# Substitutions in a minibinder against a histidine kinase ATPase domain

A tryptophan on an exposed β-strand was the landmark of this site, with a largely hydrophobic helix face alongside. The target was a histidine kinase/HSP90-like ATPase domain-containing protein, and the binder had 93 residues. Every structure and binding outcome here was computed, and none was measured.

Target sequence: MAETVLRLVQEALTNAARHGNAGTVWLTINEEDSRLRIDIHDDGQRAERIREGNGIAGMRERLDTGHGRLELARTAQGGLLLTAWVPA

Starting binder: MTNLETILEVTRIFLGYVEKYGGKTKLQTTMKIILLKDPIIIVRTNNEDFLKEFAKEAHDFLKENNELKEEIYSYEDKGITLYVYVVIFKKKQ

Co-folded model of the target and the binder:
Amino acid sequence: MAETVLRLVQEALTNAARHGNAGTVWLTINEEDSRLRIDIHDDGQRAERIREGNGIAGMRERLDTGHGRLELARTAQGGLLLTAWVPA
Amino acid sequence: MTNLETILEVTRIFLGYVEKYGGKTKLQTTMKIILLKDPIIIVRTNNEDFLKEFAKEAHDFLKENNELKEEIYSYEDKGITLYVYVVIFKKKQ
């Protein structure tokens, strides 16, 4: 659990710095019954839909194998929005 | 150690406390990372023991290689007390 989330944070920080022109990254973790909901977002602006790199794709596979889930999207302002659900 | 590496280690510490206090208090936590030349980390949680223990461990880690400006405070939001730790860190020369 912790290593997977840390890798997600590392990918999100790298993406914010390299592609998003973001000044701020938020990591929110809320407990939902038997799962943790993890939200990572930034205040950057990206012109195109965010694509999964090899790092995010690998983490999706790990979460899928471990009965978790990963969603990647854009915020209303065009920043990164990554939501993961990890079994507790 | 780069600022990114430092932020990631603080994140590892944070996740350790999420694991320790998860399942006990319906934990609600946020870490905000401001990517300035001197980065700012802000942690907010509904668990006082989480905040106090995280702040101590983060301080002990960060002080080794950084000058720090820190603040701890709490406030009420919708009947819930939220506990906050703020740290600004700058690499020592």

In the starting model, the binder's first helix lay against target V5, L6, V9, Q10 and L13. Its first strand and flanking loops made backbone hydrogen bonds along target G23 to E31, passing the tryptophan, W26. Each mutant was built on the current lead and compared with it, and all substitutions were in the binder.

## G to K at position 22

Binder G22, in a loop, only grazed target E31. When lysine was introduced, predicted binding improved, and this mutant became the current lead.

K22 packed against target L36, while binder Q28 and T29 picked up contacts with target N30. Lysine's long aliphatic stem probably supplied packing that glycine could not.

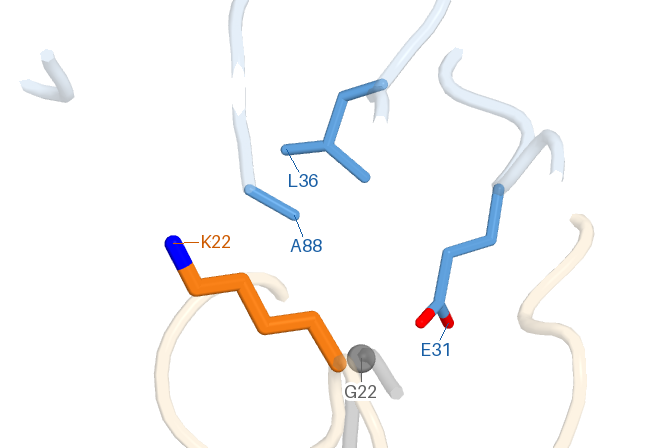
G to K at position 22 near target E31, L36 and A88, with the old side chain gray, the new one orange and target residues blue. Only one of the repeated predictions is pictured each time, with dashes for its possible hydrogen bonds; the text counts only contacts that most of the models share.

## L to Y at position 15, L to P at 27, I to R at 33

Helical L15 touched target A2, V5 and L6, and loop residue L27 hydrogen-bonded through its backbone to target E31. Strand residue I33 packed on target L13 and paired with V25. The predicted effect on binding was strongly unfavorable, so the lead stayed.

Y15 lost target L6, P27 lost the bonds to E31, and R33 traded L13 and V25 for packing on W26. Proline has no amide hydrogen to donate, which made it a suspect, but all three substitutions removed contacts.

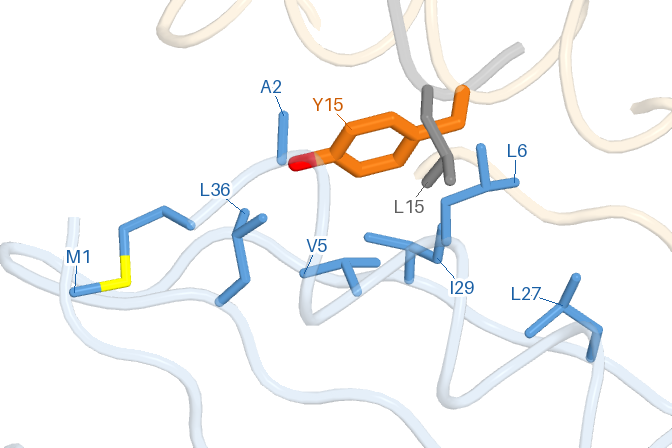
L to Y at position 15, with target A2, V5, L6 and neighbors.

## F to I at position 14, I to L at 33, L to E at 35

Helical F14 rested on target L27, and I33 touched target L13 and V25. Loop residue L35 both packed on and hydrogen-bonded to target G23. In a word, the prediction was worse, and the mutant was dropped.

I14 made no lasting contact, while L33 and E35 kept only their backbone bonds. The combined loss of packing may have been responsible.

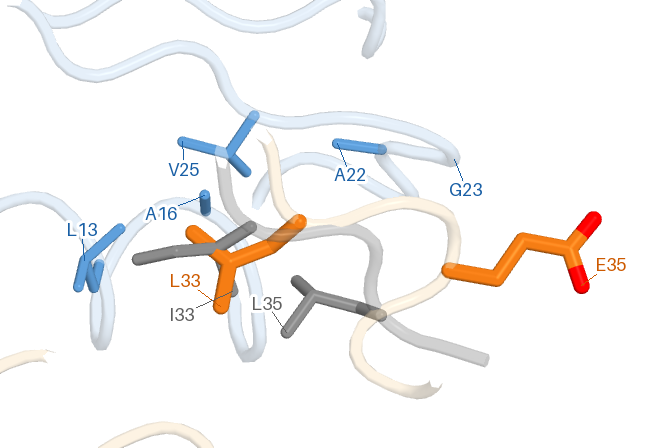
I to L at position 33 and L to E at 35, near target L13, G23 and V25.

## T to S at position 11, L to I at 15, L to A at 35

Helical T11 sat against target L6 and V9, L15 against target A2, V5 and L6, and L35 against target G23. With these substitutions, predicted binding was essentially unchanged, and the lead was retained.

S11 made only glancing contact, I15 kept target V5 and L6, and A35 kept its backbone bond. New contacts elsewhere, including binder L4 on target A17, may have offset the lost packing.

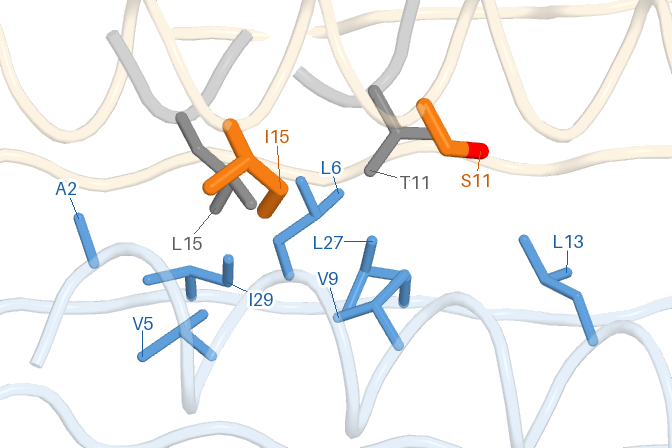
L to I at position 15 and T to S at 11, near target V5, L6 and V9.

## E to L at position 19, T to M at 29, L to Y at 35

Helical E19 brushed target M1, strand residue T29 hydrogen-bonded to target I29 and N30, and L35 contacted target G23. The computed effect on binding was unfavorable, and none was kept.

The binder shifted on the target. L19 packed on target M1 and M29 on E31, but the hydrogen bonds at binder positions 29 and 35 disappeared. Disrupted strand pairing probably outweighed the added packing.

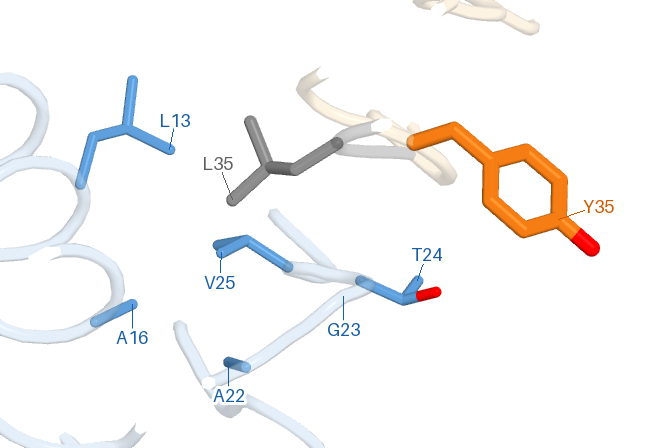
L to Y at position 35, near target G23, T24 and V25.

## I to L at position 72

I72, in the binder's third strand, had no consistent target contact. I would sum up the prediction as neutral, and isoleucine stayed.

L72 was equally uninvolved, as suited a conservative substitution away from the interface, although binder F14 gained packing on target I29.

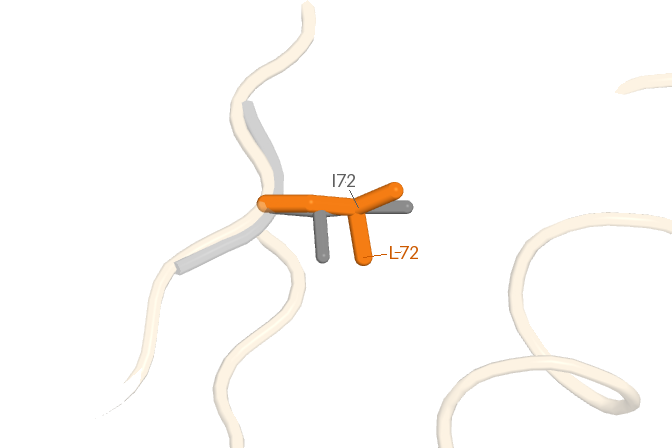
I to L at position 72, with no target residue close enough to draw.

## K to E at position 32

Strand residue K32 lay across target T24 and W26. Reversing its charge left predicted binding about the same, so lysine remained.

E32 packed on the same residues. The contact likely depended on the methylene groups both side chains could lay against the tryptophan ring, with charge mattering little.

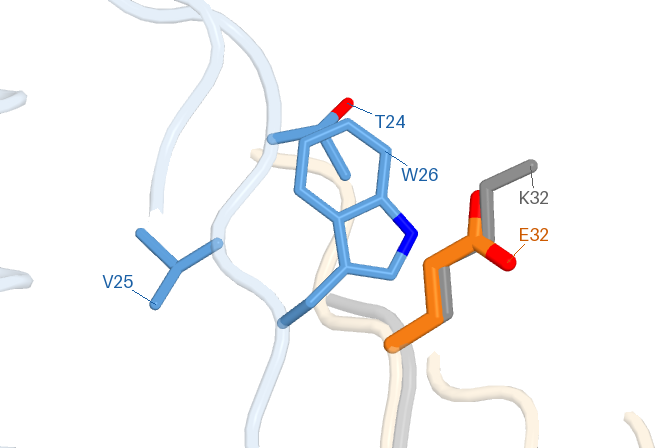
K to E at position 32, beside target T24, V25 and W26.

## T to V at position 11

T11 packed on target L6 and V9. The predicted effect of valine on binding was favorable, and this mutant became the current lead.

V11 touched the same residues. Valine has nearly threonine's shape, with a methyl replacing the hydroxyl, so it probably suited this nonpolar patch better. The earlier serine had shown no penalty, but it came with other substitutions.

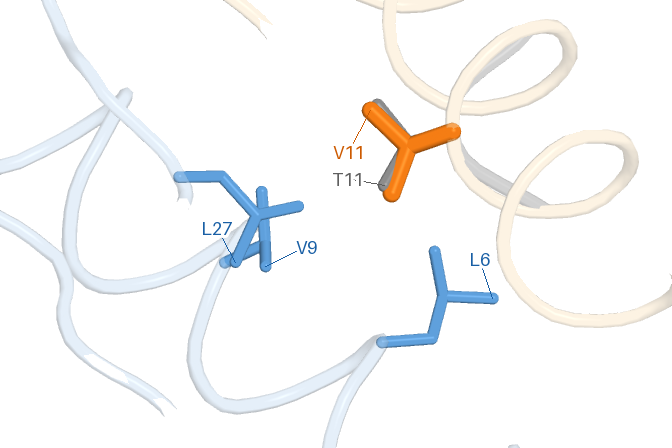
T to V at position 11, near target L6, V9 and L27.

## I to L at position 34

Strand residue I34 only skimmed target G23 and T24. The predicted verdict was neutral, and the lead did not change.

L34 was just as peripheral, suggesting there was little packing for a different branching pattern to alter.

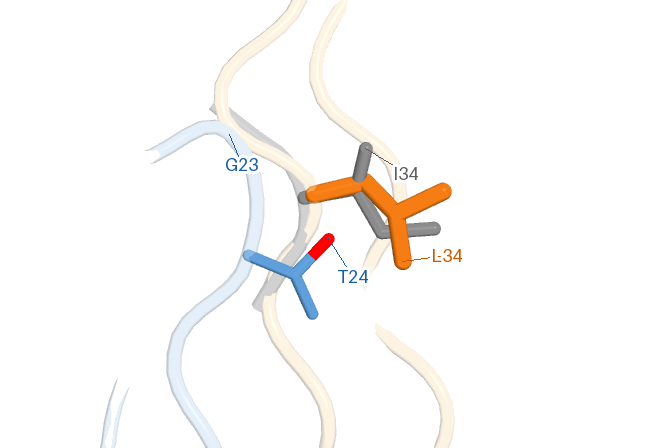
I to L at position 34, beside target G23 and T24.

## L to Q at position 4, F to H at 14, N to H at 66

Helical L4 packed on target L13 and F14 on target L27 and I29, while N66, in the third strand, stood clear of the interface. With all three introduced, predicted binding improved, and they were carried forward in the new lead.

Q4 kept target L13 and added a hydrogen bond to T14. H14 barely reached its old partners, H66 made no steady contact, and binder I33 lost its packing on target L13. Glutamine's mix of nonpolar stem and polar tip offered a plausible explanation, but no mutant isolated it.

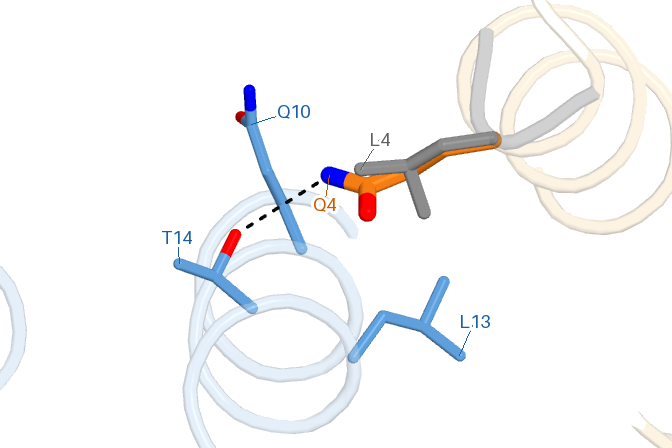
L to Q at position 4, near target Q10, L13 and T14.

## Q to T at position 4, R to F at 12, T to Q at 25

Q4 contacted target L13 and T14. Helical R12 formed a salt bridge with target E3 and packed on L6, while loop residue T25 grazed target E31. The modelled effect on binding was heavily unfavorable, and the lead stood.

The binder moved, with T4 landing on target A17, F12 on L6, V9 and Q10, and Q25 losing contact. Binder L8 and V11 also shed packing. Removing the salt bridge and the T14 hydrogen bond together may have unseated the helix.

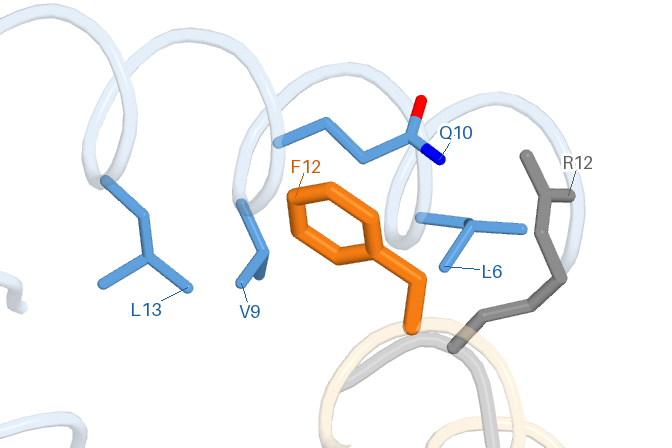
R to F at position 12, with the old binder laid onto the new pose near target L6, V9, Q10 and L13.

## D to N at position 38

Loop residue D38 made no persistent target contact. The one-word prediction was neutral, and aspartate was kept.

N38 did not engage the target either, so the lost charge apparently had no partner there.

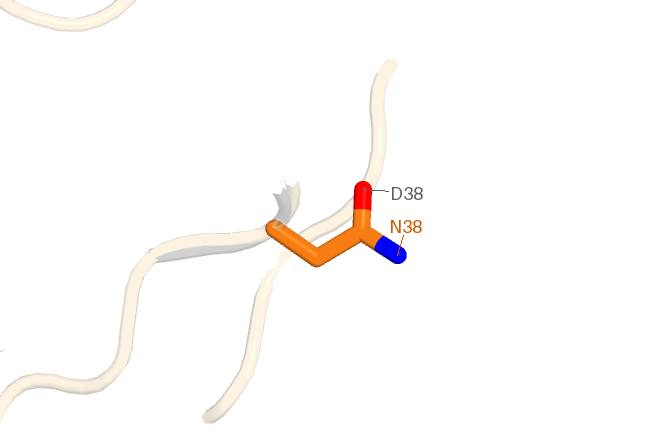
D to N at position 38, with no target residue within drawing range.

## I to Y at position 34

I34 still sat at the fringe of target G23 and T24. When tyrosine was introduced, predicted binding hardly moved, so the lead was unchanged.

Even this large ring only brushed the same residues. As with leucine, the side chain seemed to have little target surface within reach.

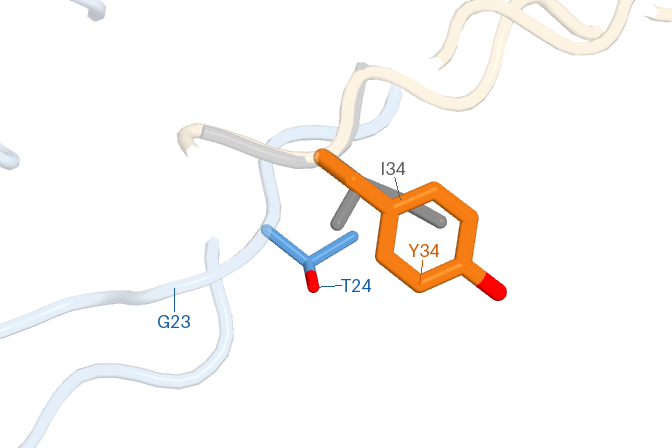
I to Y at position 34, beside target G23 and T24.

## K to I at position 22

In the current lead, K22 only lightly touched target E31, L36 and A88. Isoleucine had no appreciable predicted effect on binding, and lysine stayed.

I22 packed on target L36, and binder E19 gained a hydrogen bond to the backbone of target A2. The earlier gain over glycine therefore probably reflected having a side chain here more than having a positive charge.

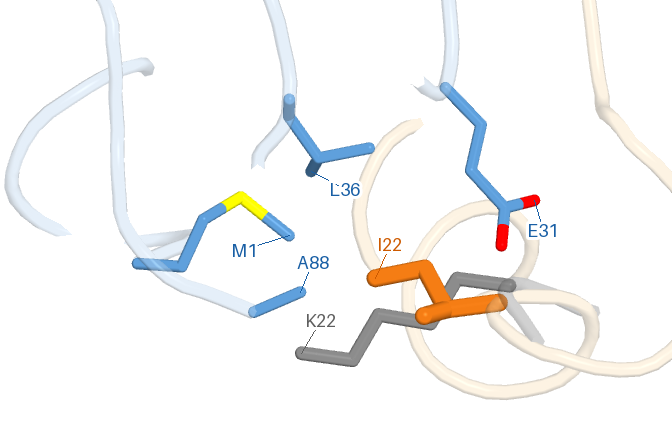
K to I at position 22, near target M1, E31, L36 and A88.

## L to F at position 8, H to M at 14, I to T at 34

Helical L8 nestled among target L6, V9, Q10 and L13. H14 lightly touched target L27 and I29, and I34 skimmed target G23 and T24. In short, the prediction was worse, and the mutant was set aside.

F8 retained only target Q10, and binder Q4 lost target L13. M14 packed on target L27, while T34 remained marginal. A rigid ring fitting poorly in leucine's place seemed the likeliest cause, though it was not tested alone.

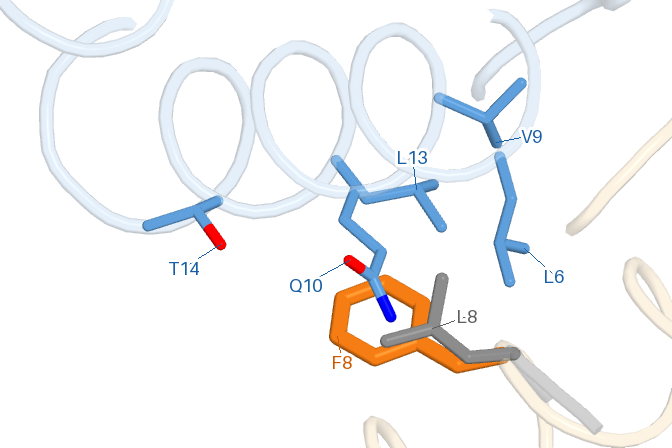
L to F at position 8, among target L6, V9, Q10, L13 and T14.

## K to I at position 26

Loop residue K26 formed a salt bridge with target D33. Isoleucine left predicted binding essentially unchanged and was not adopted.

I26 lost the bridge and only grazed target E31. An ion pair between loops may have contributed little because water competed for both charges.

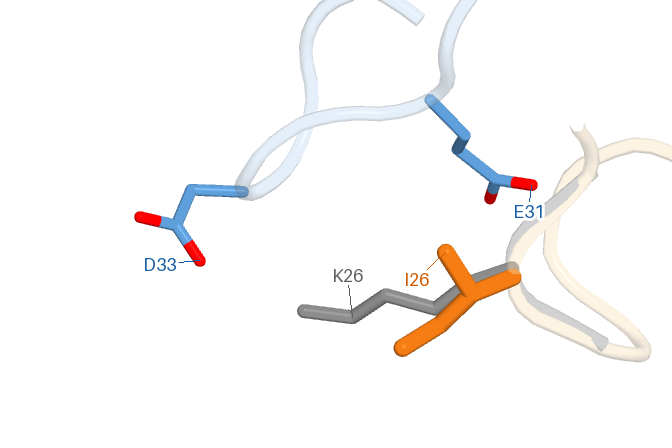
K to I at position 26, near target E31 and D33.

## The final design

The best design combined G to K at position 22, T to V at 11, L to Q at 4, F to H at 14 and N to H at 66. Its predicted binding was far better than the starting binder's, and its interface was modelled with confidence.

Final binder: MTNQETILEVVRIHLGYVEKYKGKTKLQTTMKIILLKDPIIIVRTNNEDFLKEFAKEAHDFLKENHELKEEIYSYEDKGITLYVYVVIFKKKQ

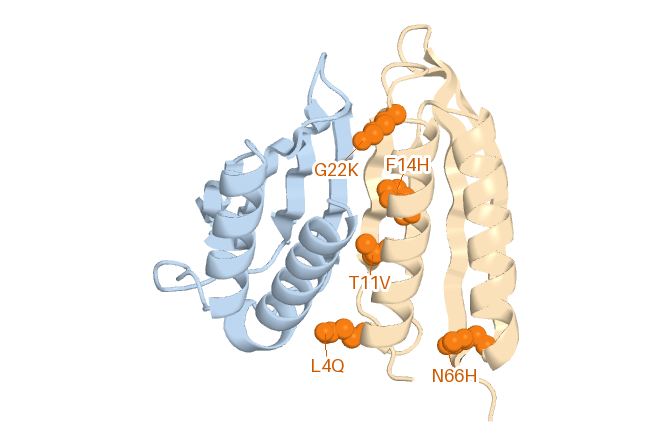
The final complex, with the target pale blue, the binder pale orange and side chains differing from the start as orange spheres.

## What this target wanted

The predictions favored aliphatic side chains against the target helix: binder L8, V11 and L15 covered target A2, V5, L6, V9, Q10 and L13, with binder V18 on target I29 nearby. At the margins, the best design used long polar residues, Q4 reaching target T14 and R12 pairing with E3. Of these positions, only valine at 11 was shown to help on its own.

The models also favored intact backbone bonding from binder positions 27, 29, 31, 33 and 35 to target E31, I29, L27, V25 and G23, respectively. Position 22 preferred lysine or isoleucine to glycine, and position 32 accepted either charge against target W26. Positions 26, 34, 38 and 72 tolerated the substitutions tried.

The predictions argued against aromatics at binder positions 8, 12 and 15, proline at 27, and changes that broke the strand pairing, although each of those warnings came from mutants with several substitutions.